# A minibinder against an IS3/IS911 family transposase

The target is a bacterial transposase IS3/IS911 family protein.

Target sequence: MKRKWDARTKARIVLEGLMGGCVNEICRNHELRPGLYYKWRGHFLEHCHLIFEEQPRAPSQSDLAVENEKLKRLVGELTLELNKGGSLR

Starting binder sequence: SLSREEIERKIEAIAEILAREVERRGGVSSVTVEEIARAVRRIVYGYSSADEAGFAFYLYLKALLGLPSNPSDDEEFEPLEEAFVLLQEIYRQ

Backbone model:
């Protein structure tokens, strides 16, 4: 049977990890696979600003393109950071 | 704590798992096992925290597999569960 999660529960679980909780323990306690947890965290962080907008709107094609570019930059930055070793703190 | 040799074996195992999944999905990316291993190694040695490494690894997987962000409960990464476990084991000592 496929598990369903309500939105408030997903937000609380994501926040448990962001507030310093151990993701392995969080996943174990909620019977949640790590991949799904990080997927929710990624979505949460990309879109959390929407709760502060005066007129909430659905994501657009430009929002999706921006998200994709952010992911590519993050991967590239992680690769460069590892290779250069502490050029900036 | 794990020896460097043991860490490298886990990195190679992770890279093989990812390469097989890329191939199974029809070669969405034309990346080699060696390129994947290099990327994974940079994540492993770039972070001292399992959480930071885990999130960086997820972001890498998303890019590698060409997956969009979405709020669903679909478990696109279930075939890669073992890879997440191996990564976490590097930091659990």
């Amino acid at each position: 049977m496929k598990r369903k999660w309500d939105a408030r529960t997903k937000a609380r679980i994501v926040l448990e990890g962001l507030m310093g909780g151990c993701v392995n323990e969080i996943c174990r306690n909620h019977e949640l696979r790590p991949g799904l947890y990080y997927k929710w965290r990624g979505h949460f962080l990309e879109h959390c600003h929407l709760i502060f907008e005066e007129q909430p709107r659905a994501p657009s094609q430009s929002d999706l393109a921006v998200e994709n570019e952010k992911l590519k930059r993050l991967v590239g930055e992680l690769t460069l950071e590892l290779n250069k070793g502490g050029s900036l703190r | 704590s794990l020896s460097r040799e043991e860490i490298e074996r886990k990195i190679e195992a992770i890279a093989e798992i990812l390469a097989r999944e890329v191939e199974r999905r029809g070669g969405v990316s034309s990346v080699t096992v060696e390129e994947i291993a290099r990327a994974v190694r940079r994540i492993v040695y770039g972070y001292s925290s399992a959480d930071e490494a885990g999130f960086a690894f997820y972001l890498y997987l998303k890019a590698l597999l060409g997956l969009p962000s979405n709020p669903s409960d679909d478990e696109e990464f279930e075939p890669l569960e073992e890879a997440f476990v191996l990564l976490q084991e590097i930091y659990r000592q």

All structures and effects on binding here are computed predictions, presumably reasonable guesses but not measurements.

## The binder's loop and its flanking helices

In the p.Lys62Asn + p.Arg92Asn variant, predicted binding is about as strong as in the starting design. Binder position 62, in helix 3, has no steady target contact with either side chain. Near the binder's C-terminus, Asn92 hydrogen-bonds to target Asn24, which Arg92 only grazes. The binder shifts and adds contacts with target Arg33 and Gly35, to no evident benefit. The starting design remains the current lead.

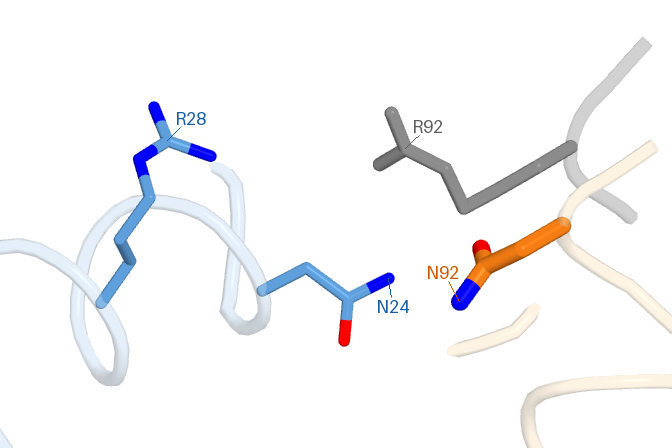
Binder p.Arg92Asn near target Asn24 and Arg28, with the old side chain gray, the new one orange and target residues blue. The close-ups each come from a single predicted structure, whose polar contacts are dashed; some don't hold up in repeat predictions, and the text doesn't count them.

Owing to p.Ser69Tyr + p.Ser72Asn, the complex is predicted to weaken. In the binder's loop, Ser69 only brushes target His43, but Ser72 makes backbone hydrogen bonds with target Lys39 and Trp40 and also hydrogen-bonds separately to Lys39. The variant cannot be placed reliably, perhaps because larger side chains do not fit a loop lying so close to the target.

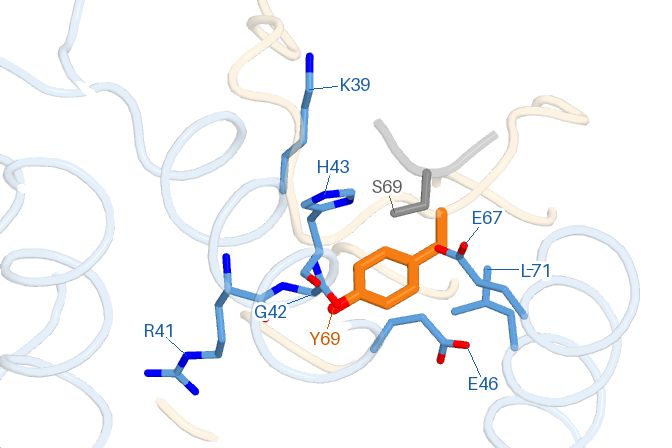
Binder p.Ser69Tyr, overlaid on the earlier pose, near target Lys39, His43 and Glu46.

Assessed for binding, the p.Leu59Phe + p.Ser72Arg variant is predicted to hold the target less strongly than the current lead. Binder Leu59, in helix 3, has no steady target partner, and the variant's position is uncertain. Ser72 is again replaced, now by a long cation that target Lys39 may repel, though the pairing prevents us from blaming it alone.

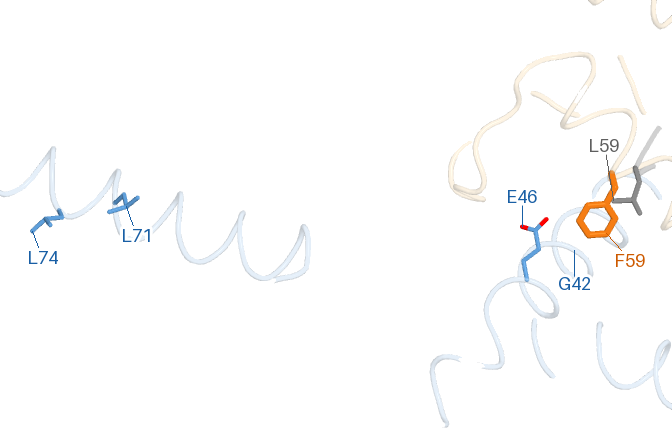
Binder p.Leu59Phe near target Gly42 and Glu46.

If p.Glu76Thr + p.Gln88Tyr is applied to the binder, binding is expected to go down. Binder Glu76, in the loop, forms a salt bridge with target Lys39, while Gln88, in helix 4, rests against target Asn24 and hydrogen-bonds to it. No dependable arrangement emerges for the variant. Threonine lacks the charge for the bridge, and tyrosine may be too bulky to replace the amide.

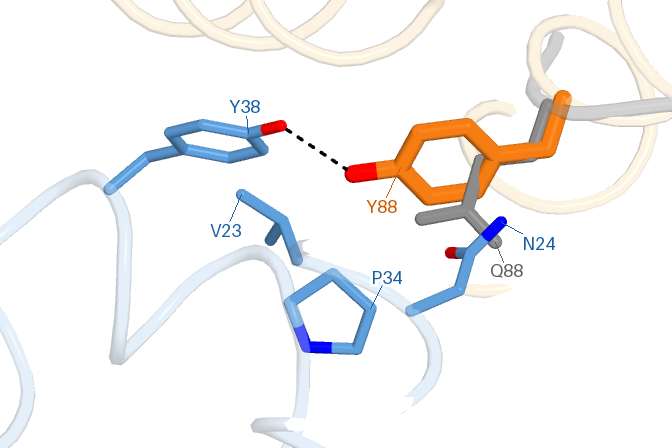
Binder p.Gln88Tyr near target Val23, Asn24, Pro34 and Tyr38.

## The surface around target Tyr38

Introducing p.Gly54Met + p.Asn70Ser into the binder greatly raises its predicted affinity, and this variant becomes the current lead. In helix 3, Gly54 scarcely reaches target Tyr38, whereas Met54 lies against it. In the loop, Ser70 gives up the hydrogen bond from Asn70 to target Lys39. The binder also shifts, and its Asp51 leaves target Val23. A flexible, nonpolar side chain covering an aromatic ring plausibly explains the gain, but this step does not separate the substitutions.

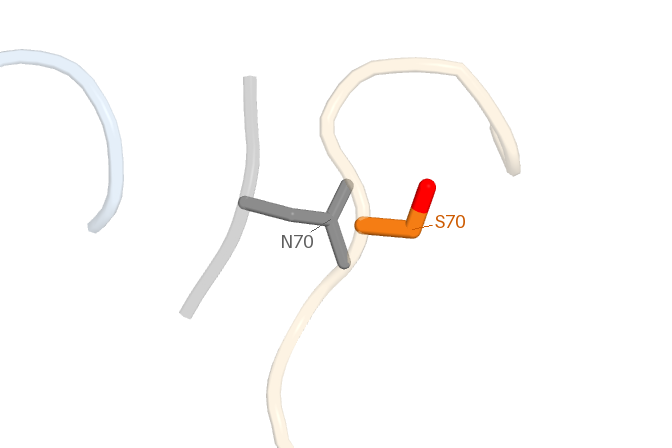
Binder p.Asn70Ser, with the old binder overlaid on the new pose and no target residue near enough to draw.

The p.Glu75Tyr + p.Phe84Trp variant loses much of its predicted affinity. In the current lead, loop residue Glu75 touches target Lys2, and Phe84 of helix 4 covers target Pro34, Gly35 and Tyr38. The variant has no trustworthy placement. Tryptophan may overfill that site, and removing an acid may reduce attraction to a basic surface.

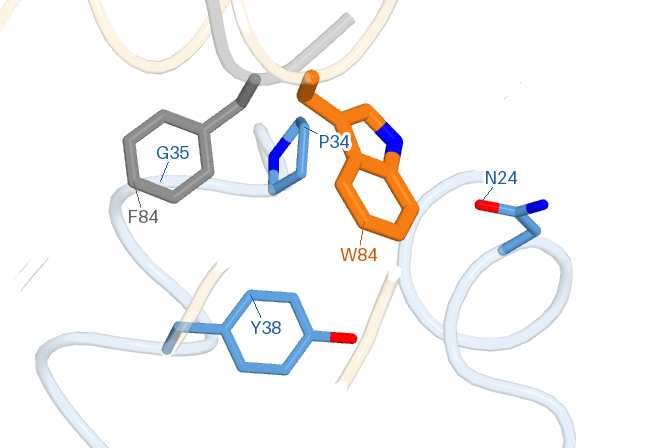
Binder p.Phe84Trp, overlaid on the earlier pose, near target Pro34, Gly35 and Tyr38.

In the p.Met54Tyr + p.Asp73Trp variant, modelled binding is far weaker than in the current lead. There, binder Met54 lies on target Tyr38, and loop residue Asp73 makes a backbone hydrogen bond with target Lys39. Large, rigid rings may be hard to accommodate at either site, although the variant's structure is too uncertain to show it.

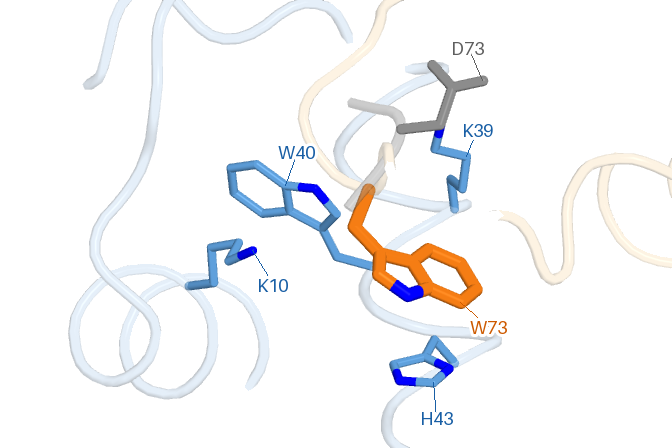
Binder p.Asp73Trp near target Lys10, Lys39, Trp40 and His43.

Owing to p.Met54Tyr + p.Phe84Met, the predicted complex weakens sharply. Both binder positions meet target Tyr38 in the current lead, and the variant finds no clear docking position. A flexible chain becomes a ring and a ring becomes a flexible chain, which suggests that shape matters here as well as hydrophobicity.

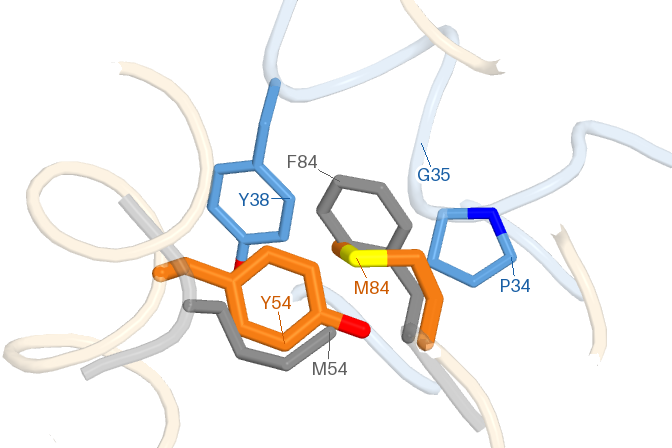
Binder p.Met54Tyr + p.Phe84Met, overlaid on the earlier pose, near target Pro34, Gly35 and Tyr38.

When binding is assessed for p.Phe55Asp + p.Tyr60Phe, the variant is predicted to bind far less strongly than the current lead. In binder helix 3, Phe55 nestles among target Tyr38, Arg41, Gly42 and Leu45, while Tyr60 makes no lasting target contact. The variant's contacts cannot be established. A likely cost is that a short, charged aspartate neither fills the ring's space nor sheds its water easily.

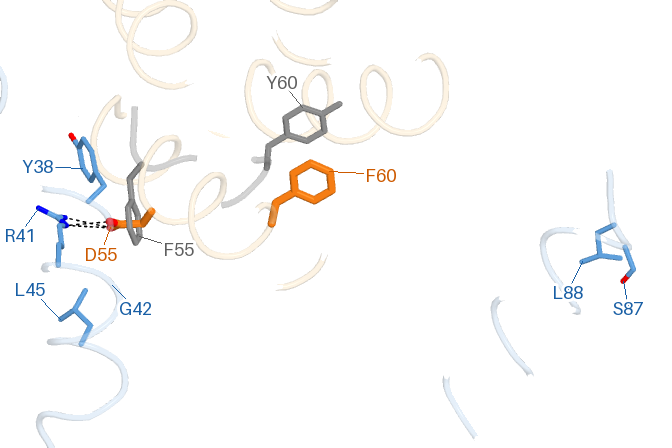
Binder p.Phe55Asp + p.Tyr60Phe with target Tyr38, Arg41, Gly42 and Leu45.

## Across the target, from Asn24 to Glu46

If p.Asp74Glu + p.Gln88Asn is applied, binding is predicted to go up, and both substitutions join the current lead. Binder Asp74 bridges to target Lys10 and hydrogen-bonds to Trp40; the longer Glu74 instead bridges to target Lys2 and makes a backbone hydrogen bond with Lys39. Binder Asn88 keeps the hydrogen bond to target Asn24. As the binder resettles, its Ser69 gains a hydrogen bond to target His43 and its Ser72 bonds to target Lys39 and Trp40, while its Glu81 releases the backbone of target Gly35 and Leu36. A better-seated loop may account for the gain.

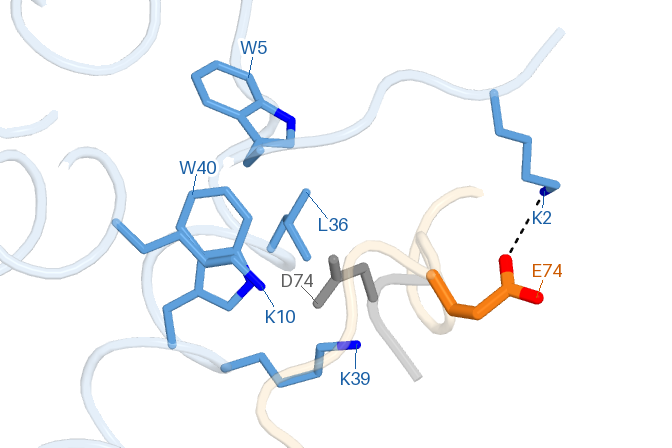
Binder p.Asp74Glu near target Lys2, Lys10, Lys39 and Trp40.

Introducing p.Lys62Arg + p.Val85Asp raises the binder's computed affinity, and the pair is carried forward. By now binder Lys62 forms a salt bridge with target Glu46, which Arg62 preserves. Position 85, in helix 4, has no steady target contact before or after. Elsewhere, binder Met54 reaches target Pro34, and binder Glu75 loses its packing against target Arg33. Arginine's broad charged group may suit the glutamate, or the added acid may favor a basic target; the contacts do not decide.

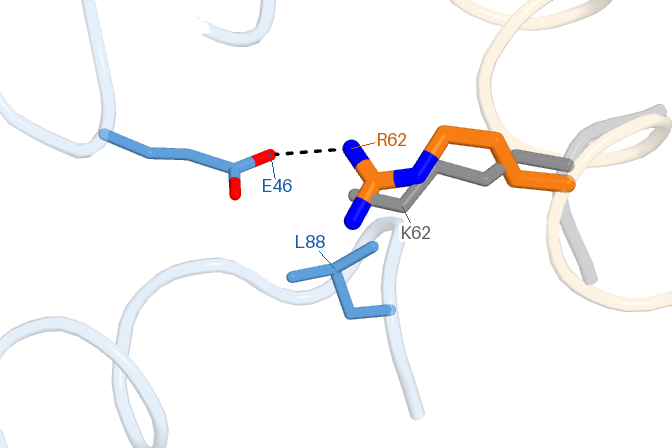
Binder p.Lys62Arg near target Glu46 and Leu88.

The p.Tyr58Met + p.Asp73Gln variant loses a great deal of predicted affinity. Binder Tyr58, in helix 3, leans on target Tyr38 and Lys39. In the current lead, Asp73 sits against target Trp5, hydrogen-bonds to its backbone and pairs with target Lys10. The variant has no well-defined binding mode, and losing either the ring or the charge could be responsible.

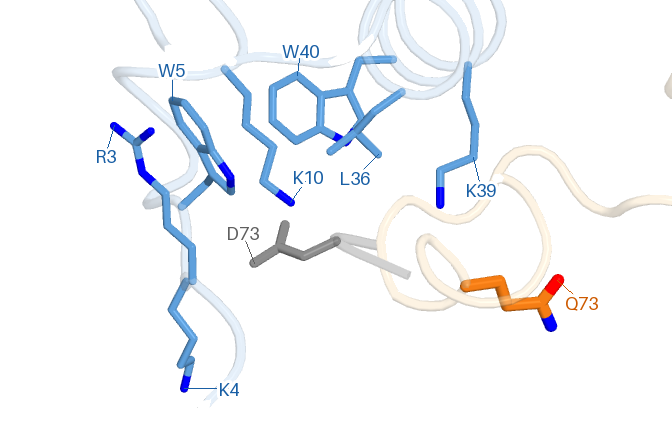
Binder p.Asp73Gln, overlaid on the earlier pose, near target Trp5, Lys10 and Lys39.

In the p.Ser70Glu + p.Phe84Ser variant, the hold on the target is predicted to be much weaker. Binder Ser70 only skims target Lys39 and His43, while Phe84 now rests on target Gly35. Glycine leaves backbone exposed for a flat ring to cover, which serine cannot do, and glutamate may crowd the loop. With no reliable structure for the variant, both explanations remain inferences.

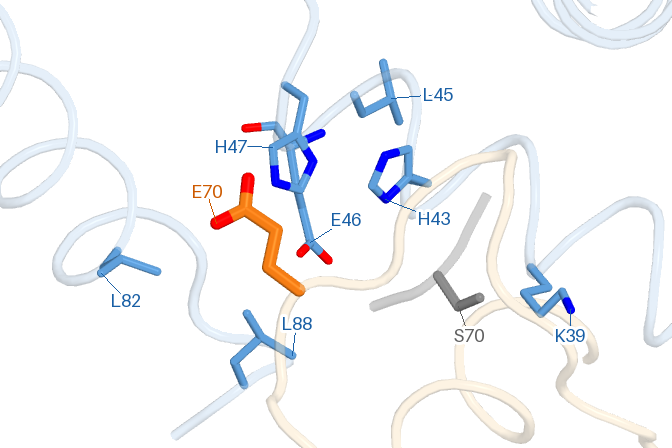
Binder p.Ser70Glu, overlaid on the earlier pose, near target Lys39, His43 and Glu46.

## Around target Arg33 and the helix that follows

Owing to p.Glu75Lys + p.Glu76Asn, the modelled complex weakens greatly. Binder Glu75 pairs with target Arg33 and touches Leu36, and binder Glu76 lies along target Lys39 in a salt bridge. Neither replacement keeps a steady contact, and new contacts from binder Glu81 to target Gly35 and Leu36 do not compensate. These basic target residues appear to need acidic partners.

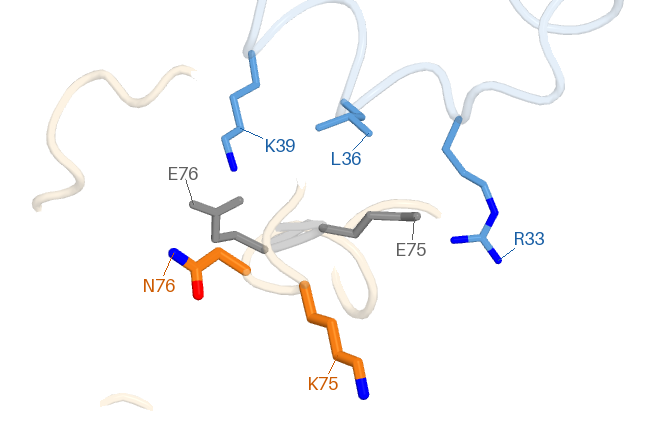
Binder p.Glu75Lys + p.Glu76Asn near target Arg33, Leu36 and Lys39.

Assessed for binding, the p.Glu74Gly + p.Glu81Gln variant is predicted to fall far below the current lead. Binder Glu74 makes a backbone hydrogen bond with target Lys39. Binder Glu81, in helix 4, lies against target Arg33 and hydrogen-bonds to the backbone of Gly35. Where the variant sits is unclear. Glycine may loosen the loop, and a neutral amide generally accepts hydrogen bonds less strongly than a carboxylate.

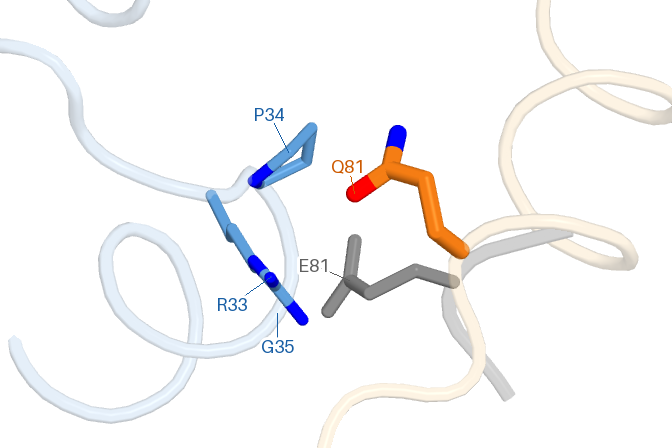
Binder p.Glu81Gln, overlaid on the earlier pose, near target Arg33, Pro34 and Gly35.

If p.Asp73Tyr + p.Glu78Trp is applied, binding is expected to drop steeply. Binder Tyr73 rests on target Lys39, giving up the aspartate's contacts with target Trp5 and Lys10. In the same loop, Trp78 loses the packing and salt bridge that Glu78 makes with target Arg33. The binder shifts, its Ser72 loses hydrogen bonds and its Met54 leaves target Pro34. New contacts, including a bridge from binder Asp85 to target Arg33, apparently cannot offset the disturbed loop.

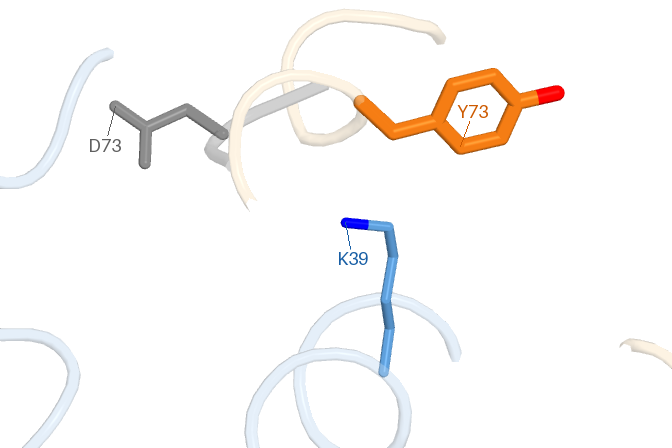
Binder p.Asp73Tyr near target Lys39, with the old binder overlaid on the new pose.

Introducing p.Val28Ala + p.Glu81Asp greatly lowers predicted affinity. Binder position 28, in another loop, has no steady target contact in either form. Binder Asp81 gains a salt bridge with target Arg33 but lacks the bond to the Gly35 backbone, perhaps being too short. Packing also lapses between binder Met54 and target Pro34, and between binder Glu76 and target Lys39. These changes only partly explain so large a loss.

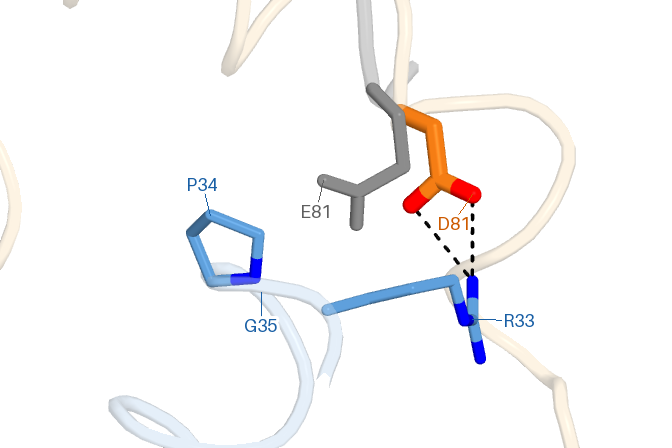
Binder p.Glu81Asp near target Arg33, Pro34 and Gly35.

The p.Phe55Tyr + p.Arg62Ile variant suffers a large loss of predicted affinity. Although the binder shifts, its Tyr55 meets the same target residues as Phe55, whereas Ile62 loses the salt bridge to target Glu46. The missing charge is a plausible cause, but a cost from burying the tyrosine hydroxyl cannot be excluded.

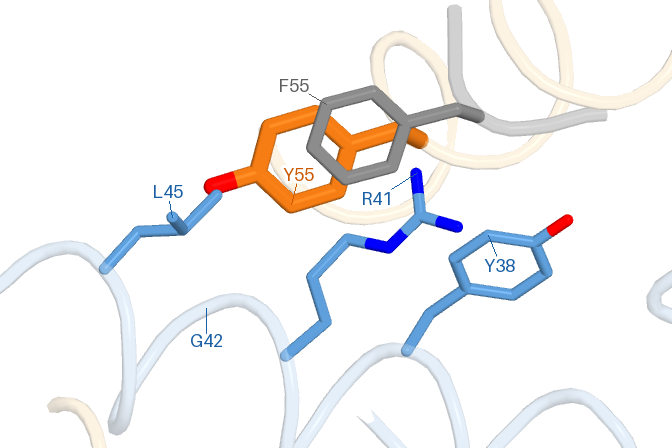
Binder p.Phe55Tyr near target Tyr38, Arg41, Gly42 and Leu45.

## The interface as a whole

The best design carries p.Gly54Met + p.Lys62Arg + p.Asn70Ser + p.Asp74Glu + p.Val85Asp + p.Gln88Asn. It is predicted to bind far better than the starting design, with a confidently modelled interface.

Final binder sequence: SLSREEIERKIEAIAEILAREVERRGGVSSVTVEEIARAVRRIVYGYSSADEAMFAFYLYLRALLGLPSSPSDEEEFEPLEEAFDLLNEIYRQ

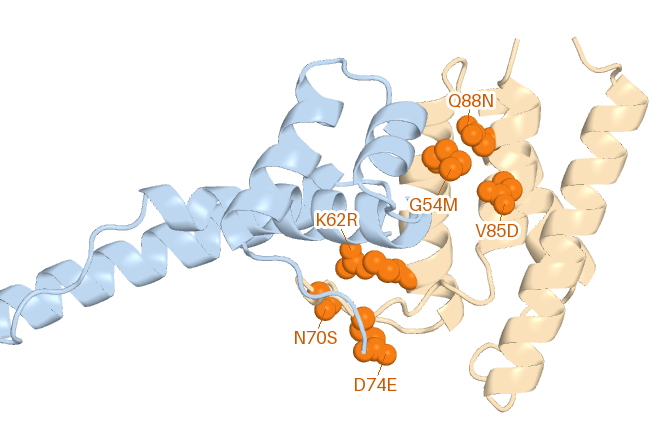
The whole final complex, with the target pale blue, the binder pale orange and side chains that differ from the start as orange spheres.

Because substitutions come in pairs, preferences at single positions are inferred. The predictions favor a close-fitting, largely nonpolar cover over target Pro34, Gly35, Tyr38, Gly42 and Leu45, supplied by binder Met54, Phe55, Tyr58 and Phe84. Around it, they favor a cation at binder position 62 facing target Glu46 and an amide at 88 facing target Asn24.

They also favor acids opposite the target's basic residues: binder Asp73 for target Lys10, binder Glu76 for target Lys39, and binder Glu75 and Glu78 for target Arg33. Binder Glu81 has the reach for the backbone of target Gly35, while the small Ser69 and Ser72, along with Glu74, hydrogen-bond the binder's loop to the target.

The predictions argue against removing those acids, putting bulky side chains in the loop, placing tyrosine at binder position 54 or 88, or replacing the rings at 55, 58 and 84.